Designing a three-helix minibinder against a VapC-family toxin from Novosphingobium

The target is the VapC-family toxin of a type II toxin-antitoxin system from Novosphingobium, and the sequence shown may be only one domain of it. VapC toxins are typically ribonucleases. Every structure and every binding effect described here was computed, and nothing was measured.

Target sequence: MAILIDSSVWIDHFRSPIDAIAGQILAGDVRMHRFVIGELALGSLPDRARFLRFLHALPSIPPSDHEALLAFIGEAALDNKGVGFVDAHLLKACADHGLMLWTHDRRLAEQAERLGLLHTA

Starting binder, 72 residues: HIPTKRETKELEKELIKDVRKLLKEKGVSDKRIEQIVKTVRSAHRKVMRRTPKHDKERILELIDLLLFIHSN

Predicted starting complex, target first:
């Protein structure tokens, strides 16, 4: 099963290594999303140029149409759950593309689990 | 060329030897090295079963990138 890794997992990896990231990438199971790259680019990236090239080389899921995202938010009852706009895009990307979401954010993980989209590491 | 079962095992052994060498050079503890090796071996076997492709240099570069991030 392919997985989408969110910013919280990447940030935790920068702080303390997560072997499973390398393992999943080597297995060809990781997908990227341009909004995750955007969130990481706003923060402090180690070896910024090299790391950004690496992230852009991962297979990427395109963002959903805005109106389709708004419909998904309503259909999935994501309002007032403590998840953000990028989080909603990641959940919809997982639902549309048969991916599981890997996140360390508790509120996002709760919604991913409820929707049957949570990757368990 | 699709490697045979024997060739696949030899490629795996060579990869794991070089992964251990890289990690030891980076100062990684023996216990931690074996955890990483287990992960790498499992992932490599999965790739070789699905779409047999061995790229040791890219695997080492990935490990180096991710390990270097944690060394700083």
């Amino acid at each position: 099963m392919a997985i989408l890794i969110d910013s919280s997992v990447w940030i935790d990896h920068f702080r303390s290594p997560i072997d499973a990231i390398a393992g999943q990438i080597l297995a060809g199971d990781v997908r990227m999303h341009r909004f995750v790259i955007g969130e990481l680019a706003l923060g402090s990236l180690p070896d910024r140029a090299r790391f950004l090239r690496f992230l852009h080389a991962l297979p990427s899921i395109p963002p959903s149409d805005h109106e389709a995202l708004l419909a998904f938010i309503g259909e999935a009852a994501l309002d007032n759950k403590g998840v953000g706009f990028v989080d909603a895009h990641l959940l919809k990307a997982c639902a549309d593309h048969g991916l599981m979401l890997w996140t360390h954010d508790r509120r996002l993980a709760e919604q991913a689990e409820r929707l049957g989209l949570l990757h368990t590491a | 060329h699709i490697p045979t079962k024997r060739e696949t095992k030899e490629l795996e052994k060579e990869l794991i030897k070089d992964v251990r060498k890289l990690l030891k050079e980076k100062g990684v503890s023996d216990k931690r090295i074996e955890q990483i090796v287990k992960t790498v071996r499992s992932a490599h076997r999965k790739v070789m079963r699905r779409t047999p492709k061995h790229d040791k240099e890219r695997i080492l570069e990935l490990i180096d990138l991710l390990l270097f991030i944690h060394s700083n």

The starting design was a three-helix minibinder that met the target mainly through helices 2 and 3 and the loop at its C-terminal end. On helix 2, the binder's R32 formed a salt bridge with the target's D19, while K46 and R50 both paired with the target's D29. Between them, V40, A43 and V47 lay against the target's G23, L26 and A27. Helix 3 was greasier: I59, L62, L65 and L66 covered a surface that included the target's A22, I25, L26, F51 and F54, and the binder's D64 paired with the target's R50. In the closing loop, F68 met the target's D47, I69 sat among F14, P46 and F51, and H70 packed against P17 and hydrogen-bonded to the backbone of H13. This design was the first incumbent, and each variant below was built from the incumbent of its moment.

1. The first variant carried two changes on helix 3: E to K at position 61 and L to F at position 62. E61 only grazed the target's R50, whereas L62 was buried against the target's I25, L26 and F54. If both changes went ahead, the incumbent was predicted to remain the better binder of the target, by a wide margin. No dependable placement of the variant on the target emerged, so its contacts cannot be compared. Putting a positive charge near the target's R50 may have hurt, as may the bulkier ring at 62, but the two effects cannot be separated. The starting design stayed the incumbent.

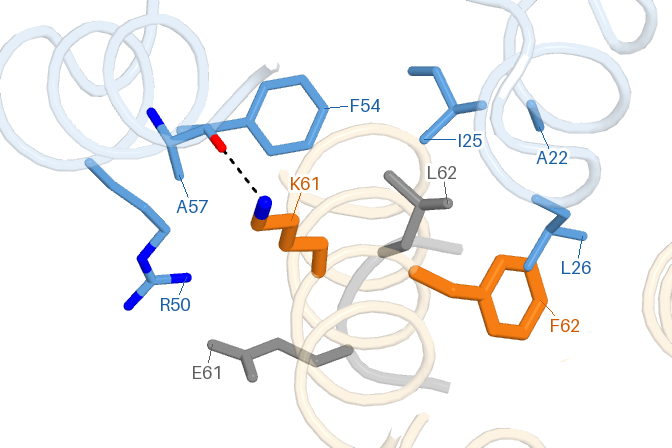
Close-up of E61K and L62F, with the old side chains in gray, the new ones in orange and the target's A22, I25, L26, R50, F54 and A57 in blue. Each close-up shows one of several predicted models, with close polar atoms joined by dashes; the text goes by what most predictions agree on, which may be fewer bonds.

2. Next came T to A at position 8, on helix 1. T8 had no steady contact with the target, so this change removed a hydroxyl away from the interface. The T8A variant was predicted to bind the target less avidly than the incumbent. A8 made no steady contact either, and the one difference elsewhere was a gain, with the binder's F68 now reaching the target's P46. The contacts do not explain the loss. T8 was kept.

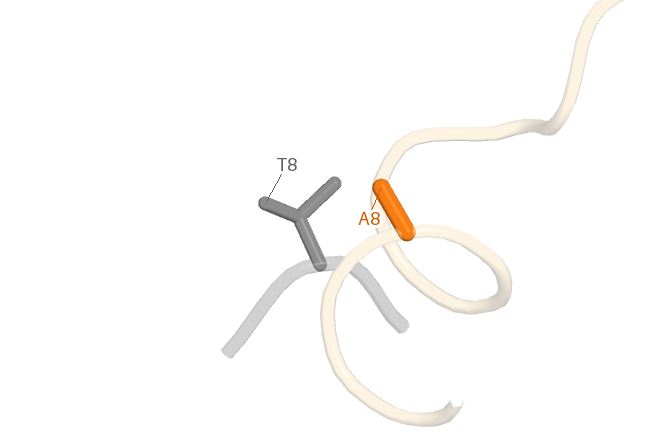
Close-up of T8A, showing the old and new side chains, with no target residue near enough to be drawn.

3. This variant changed L to W at position 67, on helix 3. In the incumbent, L67 had no steady contact with the target. Measured against the incumbent, the L67W variant was predicted to be much the weaker binder. The model gave no trustworthy pose for it, so there are no new contacts to read and no structural reason to offer. L67 was kept.

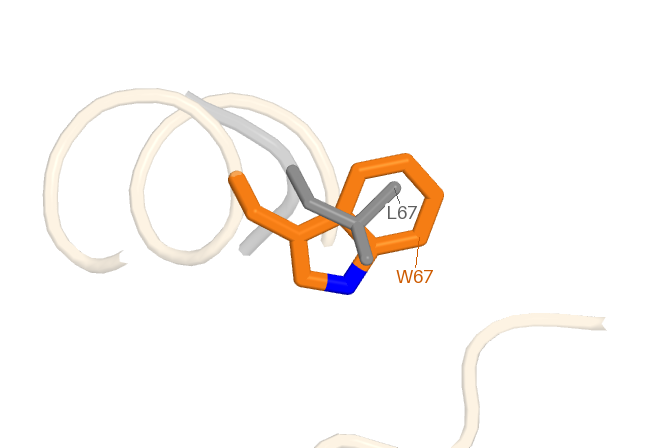
Close-up of L67W, showing the old and new side chains, with no target residue near enough to be drawn.

4. The change here was I to W at position 59, on helix 3, where I59 packed against the target's L26. With tryptophan in place, the binder was predicted to hold the target much more tightly. W59 still lay on L26, and nearby the target's I25 was now covered by the binder's L66 instead of its L62. The likely reason is size: tryptophan offers a larger apolar face to a leucine than isoleucine does. I59W was carried forward, making this variant the new incumbent.

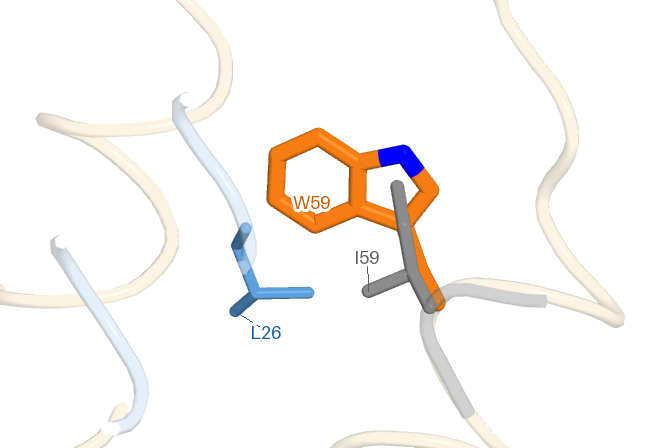
Close-up of I59W beside the target's L26.

5. The next change was H to Y at position 70, in the C-terminal loop. In the new incumbent, H70 packed on the target's F14 and R15 and hydrogen-bonded to their backbone. For the H70Y variant, predicted affinity for the target fell sharply relative to the incumbent. The binder shifted on the target, and Y70 ended up against D19 and A22, hydrogen-bonded to the backbone of D19. The binder's L62 lost F54, and I69 exchanged F14 and P46 for F54. Tyrosine's larger ring may not have fitted where histidine had sat. H70 was kept.

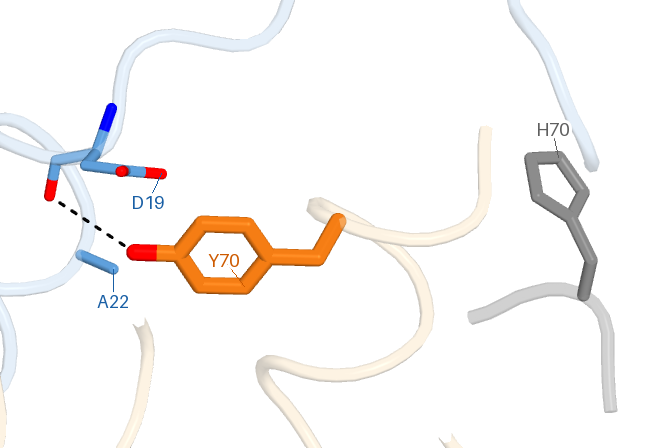
Close-up of H70Y, with the old binder laid onto the new pose and the target's D19 and A22 drawn.

6. This variant reversed a charge on helix 2, with R to E at position 32. R32 held a salt bridge with the target's D19. If this change was made, the binder was expected to bind the target far worse. E32 had no steady contact, and the binder's L66 lost I25 and F54. New contacts from I36 to I18, from F68 to D47 and from H70 to the backbone of S16 did not make up for it. The probable reason is charge: a glutamate facing an aspartate replaces attraction with repulsion. R32 was kept.

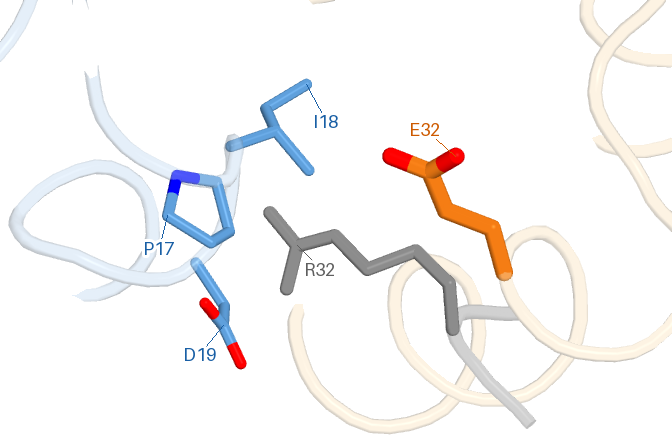
Close-up of R32E near the target's P17, I18 and D19.

7. Attention moved to the C-terminal loop, with I to P at position 69. I69 packed among the target's H13, F14, P46 and F51. If I69P went ahead, the incumbent was predicted to be outperformed as a binder of the target. P69 kept P46 and F51, gave up H13 and F14, and gained P17, while the neighboring H70 now also packed on P46. Proline is both apolar and rigid, which may suit a loop lying on this greasy patch. I69P joined I59W in the new incumbent.

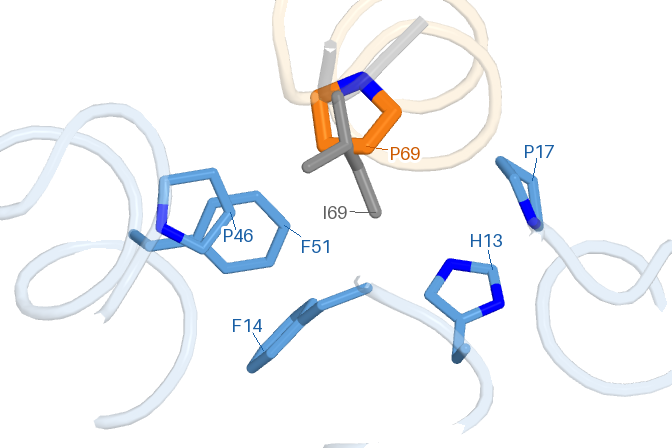
Close-up of I69P among the target's H13, F14, P17, P46 and F51.

8. Two side chains on helix 3 were then trimmed together: W to T at position 59 and L to V at position 67. W59 lay on the target's L26, and L67, in this incumbent, packed on A22. The double variant was predicted to bind the target less avidly than the incumbent. T59 still touched L26, but V67 only skimmed D19. The binder's L66 lost I25, and P69 lost P17 and P46, against gains from I36 to D19, T39 to G23 and L66 to W10. Less apolar surface on helix 3 is a plausible cause, though the pair does not show which change mattered more. W59 and L67 were kept.

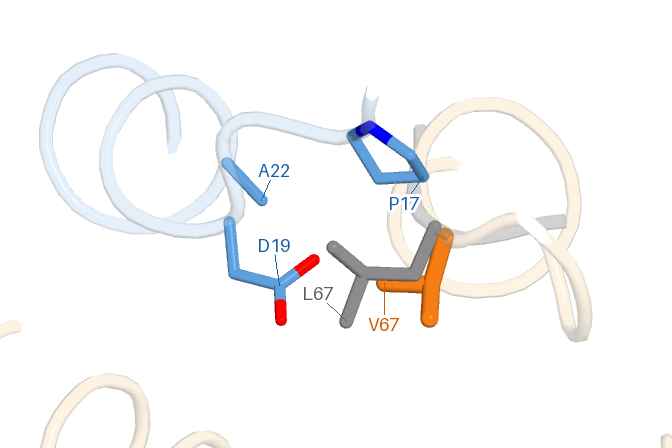
Close-up of L67V, one of this variant's two changes, near the target's P17, D19 and A22.

9. Position 32 came up again, this time as R to N. R32 was still in its salt bridge with the target's D19. Set against the incumbent, the R32N variant was predicted to be by far the weaker binder. N32 had no steady contact with the target, and the only gain was the binder's I63 packing on L26. Asparagine is polar but uncharged, so it probably could not replace the attraction to D19. R32 was kept.

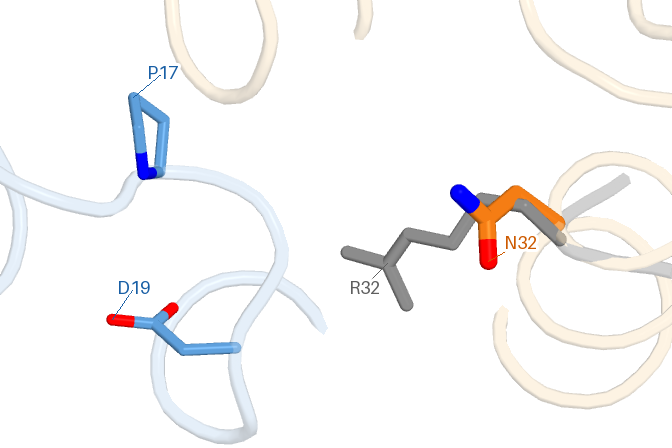
Close-up of R32N near the target's P17 and D19.

10. The last residue of the binder was next, with N to Q at position 72. N72 just brushed the target's D47 and R50. With glutamine there, the binder was predicted to hold the target about as tightly as before. Q72 packed on D47 more firmly. Both side chains are neutral amides differing only in length, which may be why so little changed. The incumbent stayed, with N72.

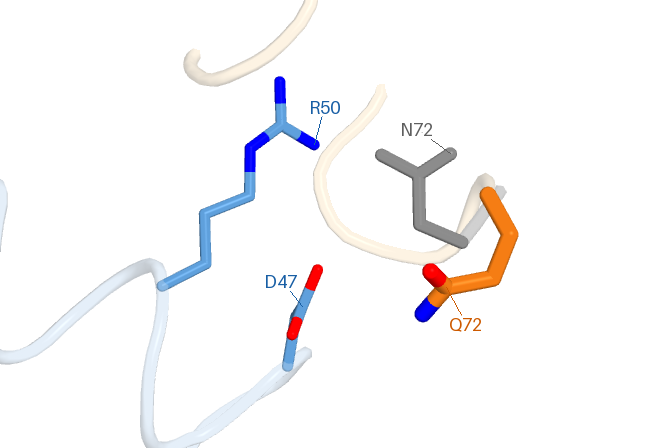
Close-up of N72Q near the target's D47 and R50.

11. This variant paired K to Q at position 46, on helix 2, with L to I at position 66, on helix 3. K46 packed on the target's A27 and formed a salt bridge with D29. L66 packed on A22, I25 and F54, and its backbone hydrogen-bonded to H13. For the double variant, predicted affinity for the target fell relative to the incumbent. I66 kept all of L66's contacts, but Q46 merely grazed A27 and D29. The binder's I36 gained D19, and I63 gained L26. The lost charge opposite D29 is the likelier cause, although the two changes were not tested apart. K46 and L66 were kept.

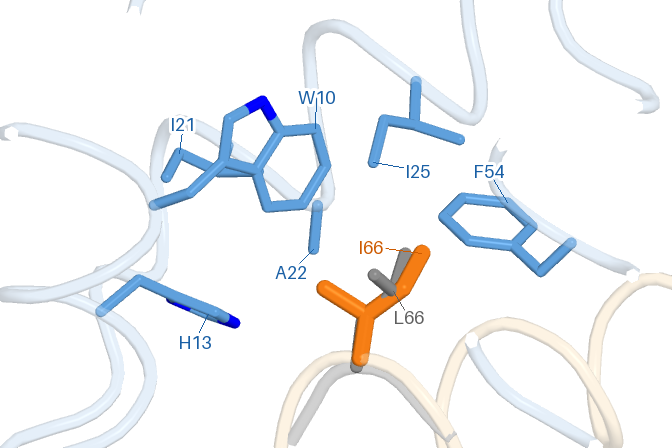
Close-up of L66I, one of this variant's two changes, among the target's W10, H13, I21, A22, I25 and F54.

12. Two more changes were made together: T to V at position 39, on helix 2, and L to W at position 67, on helix 3. T39 skimmed the target's D19 and G23, and L67 packed on A22. If both were made, the binder was expected to bind the target better. V39 touched the same residues as lightly as T39 had. W67 kept A22, added L26 and hydrogen-bonded to D19, while the binder's I63 and L66 also reached L26. Tryptophan's large, mostly apolar side chain may explain part of the gain, but T39V was never isolated. L67W alone had fared far worse on the starting design, before W59 and P69 were present, so its value seems to depend on its surroundings. Both changes were carried forward.

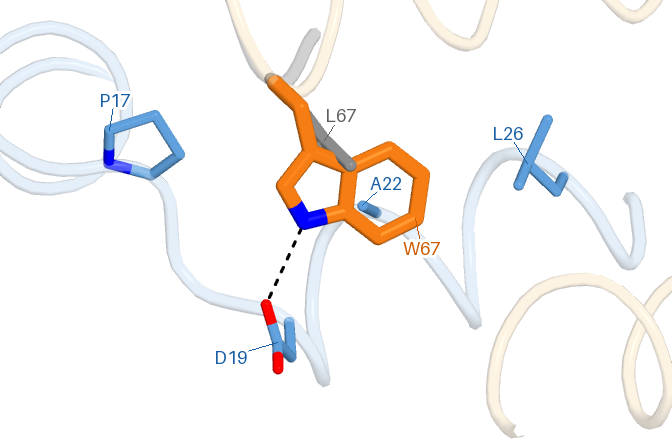
Close-up of L67W, one of this variant's two changes, near the target's P17, D19, A22 and L26.

13. Helix 2 then took A to S at position 43 and V to A at position 47. A43 packed on the target's L26 and A27, and V47 on A27. If both changes went ahead, the incumbent was predicted to be roughly matched as a binder of the target. S43 kept its neighbors, added G23 and hydrogen-bonded to that residue's backbone. A47 still packed on A27, and the binder's R50 gained a hydrogen bond to the backbone of G28. The added polar contacts may have offset the smaller apolar side chain at 47. The incumbent stayed, with A43 and V47.

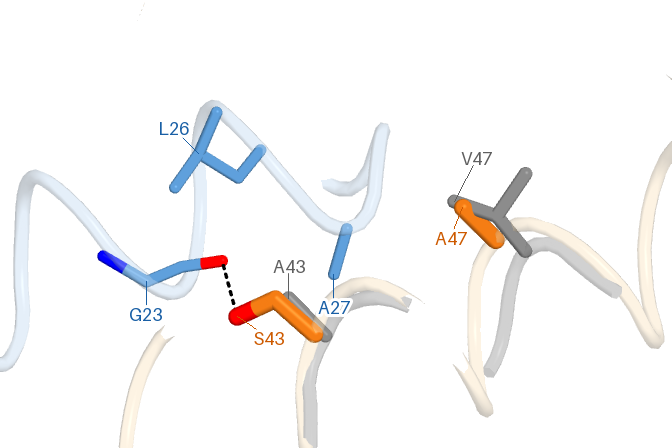
Close-up of A43S and V47A near the target's G23, L26 and A27.

14. The next pair was W to Y at position 67 and P to D at position 69. W67 packed on the target's A22 and L26 and hydrogen-bonded to D19, while P69 sat against P17, P46 and F51. The double variant was predicted to bind the target far less avidly than the incumbent. Y67 kept A22 and the hydrogen bond to D19 but exchanged L26 for P17. D69 had no steady contact. The binder's H70 lost both P46 and its hydrogen bond to the backbone of F14, and K46 lost A27. V39 gained D19, and F68 gained P46. A charged aspartate suits an apolar patch poorly, which may account for much of the drop, but the changes came as a pair. W67 and P69 were kept.

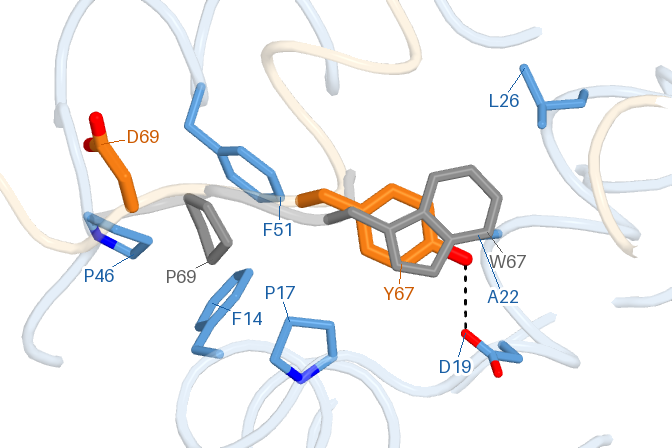
Close-up of W67Y and P69D among the target's F14, P17, D19, A22, L26, P46 and F51.

15. Position 70 was revisited with H to K. H70 packed on the target's P46 and hydrogen-bonded to the backbone of F14. Compared with the incumbent, the H70K variant was predicted to be neither clearly stronger nor clearly weaker. K70 only skimmed F14, R15 and P46, and the binder's R50 lost its hydrogen bond to the backbone of A27. Those losses would suggest weaker binding, so the contacts do not explain the near tie. H70 was kept.

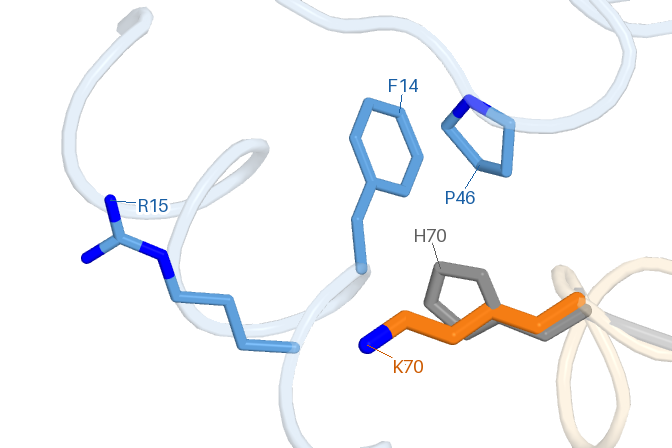
Close-up of H70K near the target's F14, R15 and P46.

16. The last variant changed R to K at position 32, where R32 paired with the target's D19. With lysine, the binder was predicted to hold the target about as tightly as the incumbent did. K32 formed the same salt bridge, and the only loss was the binder's K46 packing on A27. Keeping the positive charge is the likely reason so little changed. R32 was kept.

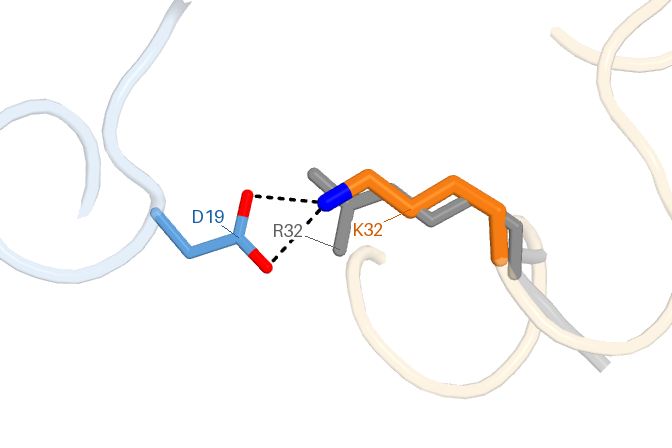
Close-up of R32K beside the target's D19.

The best design overall was therefore the variant with T39V and L67W added to I59W and I69P. It was predicted to bind the target far better than the starting design did.

Final binder: HIPTKRETKELEKELIKDVRKLLKEKGVSDKRIEQIVKVVRSAHRKVMRRTPKHDKERWLELIDLLWFPHSN

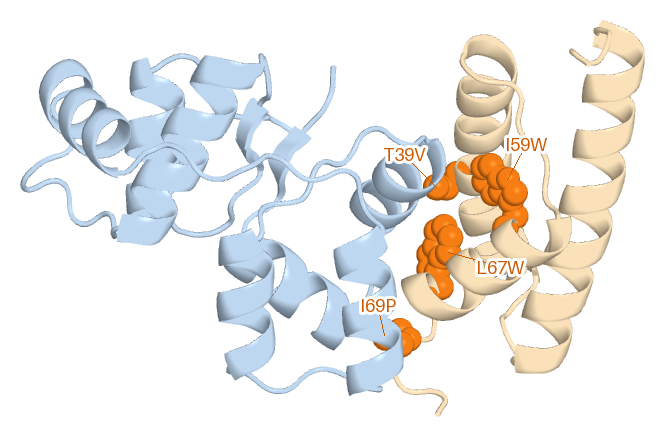
The whole final complex, with the target in pale blue, the binder in pale orange and the side chains that differ from the starting design as orange spheres.

What this target wants, according to these predictions, is a greasy helix 3 flanked by positive charge on helix 2. Position 32 needs a positive side chain facing the target's D19: arginine and lysine were nearly equal, while asparagine and glutamate were both far worse. Position 46 probably wants a positive charge too, opposite D29, though its only test was paired with L66I. The binder's R50 also pairs with D29, but it was never varied.

On helix 3, the predictions favor a large apolar side chain at 59 against the target's L26, and tryptophan was much better than isoleucine. Tryptophan at 67 appears useful in the final setting, with the caution that it failed on the starting design and succeeded only alongside T39V. L62, L65 and L66 complete the apolar cover over I25, L26, F51 and F54, although none was tested alone.

In the loop, proline at 69 suits the patch formed by P17, P46 and F51, and a charged residue there looks risky. Position 70 accepted histidine or lysine but not tyrosine. Small side chains at 43 and 47 fit against L26 and A27, and position 72 tolerated either amide. The clearest things to avoid are losing the positive charge at 32 and putting tyrosine at 70. T8 deserves caution as well, since changing it was predicted to cost affinity for reasons the contacts do not reveal.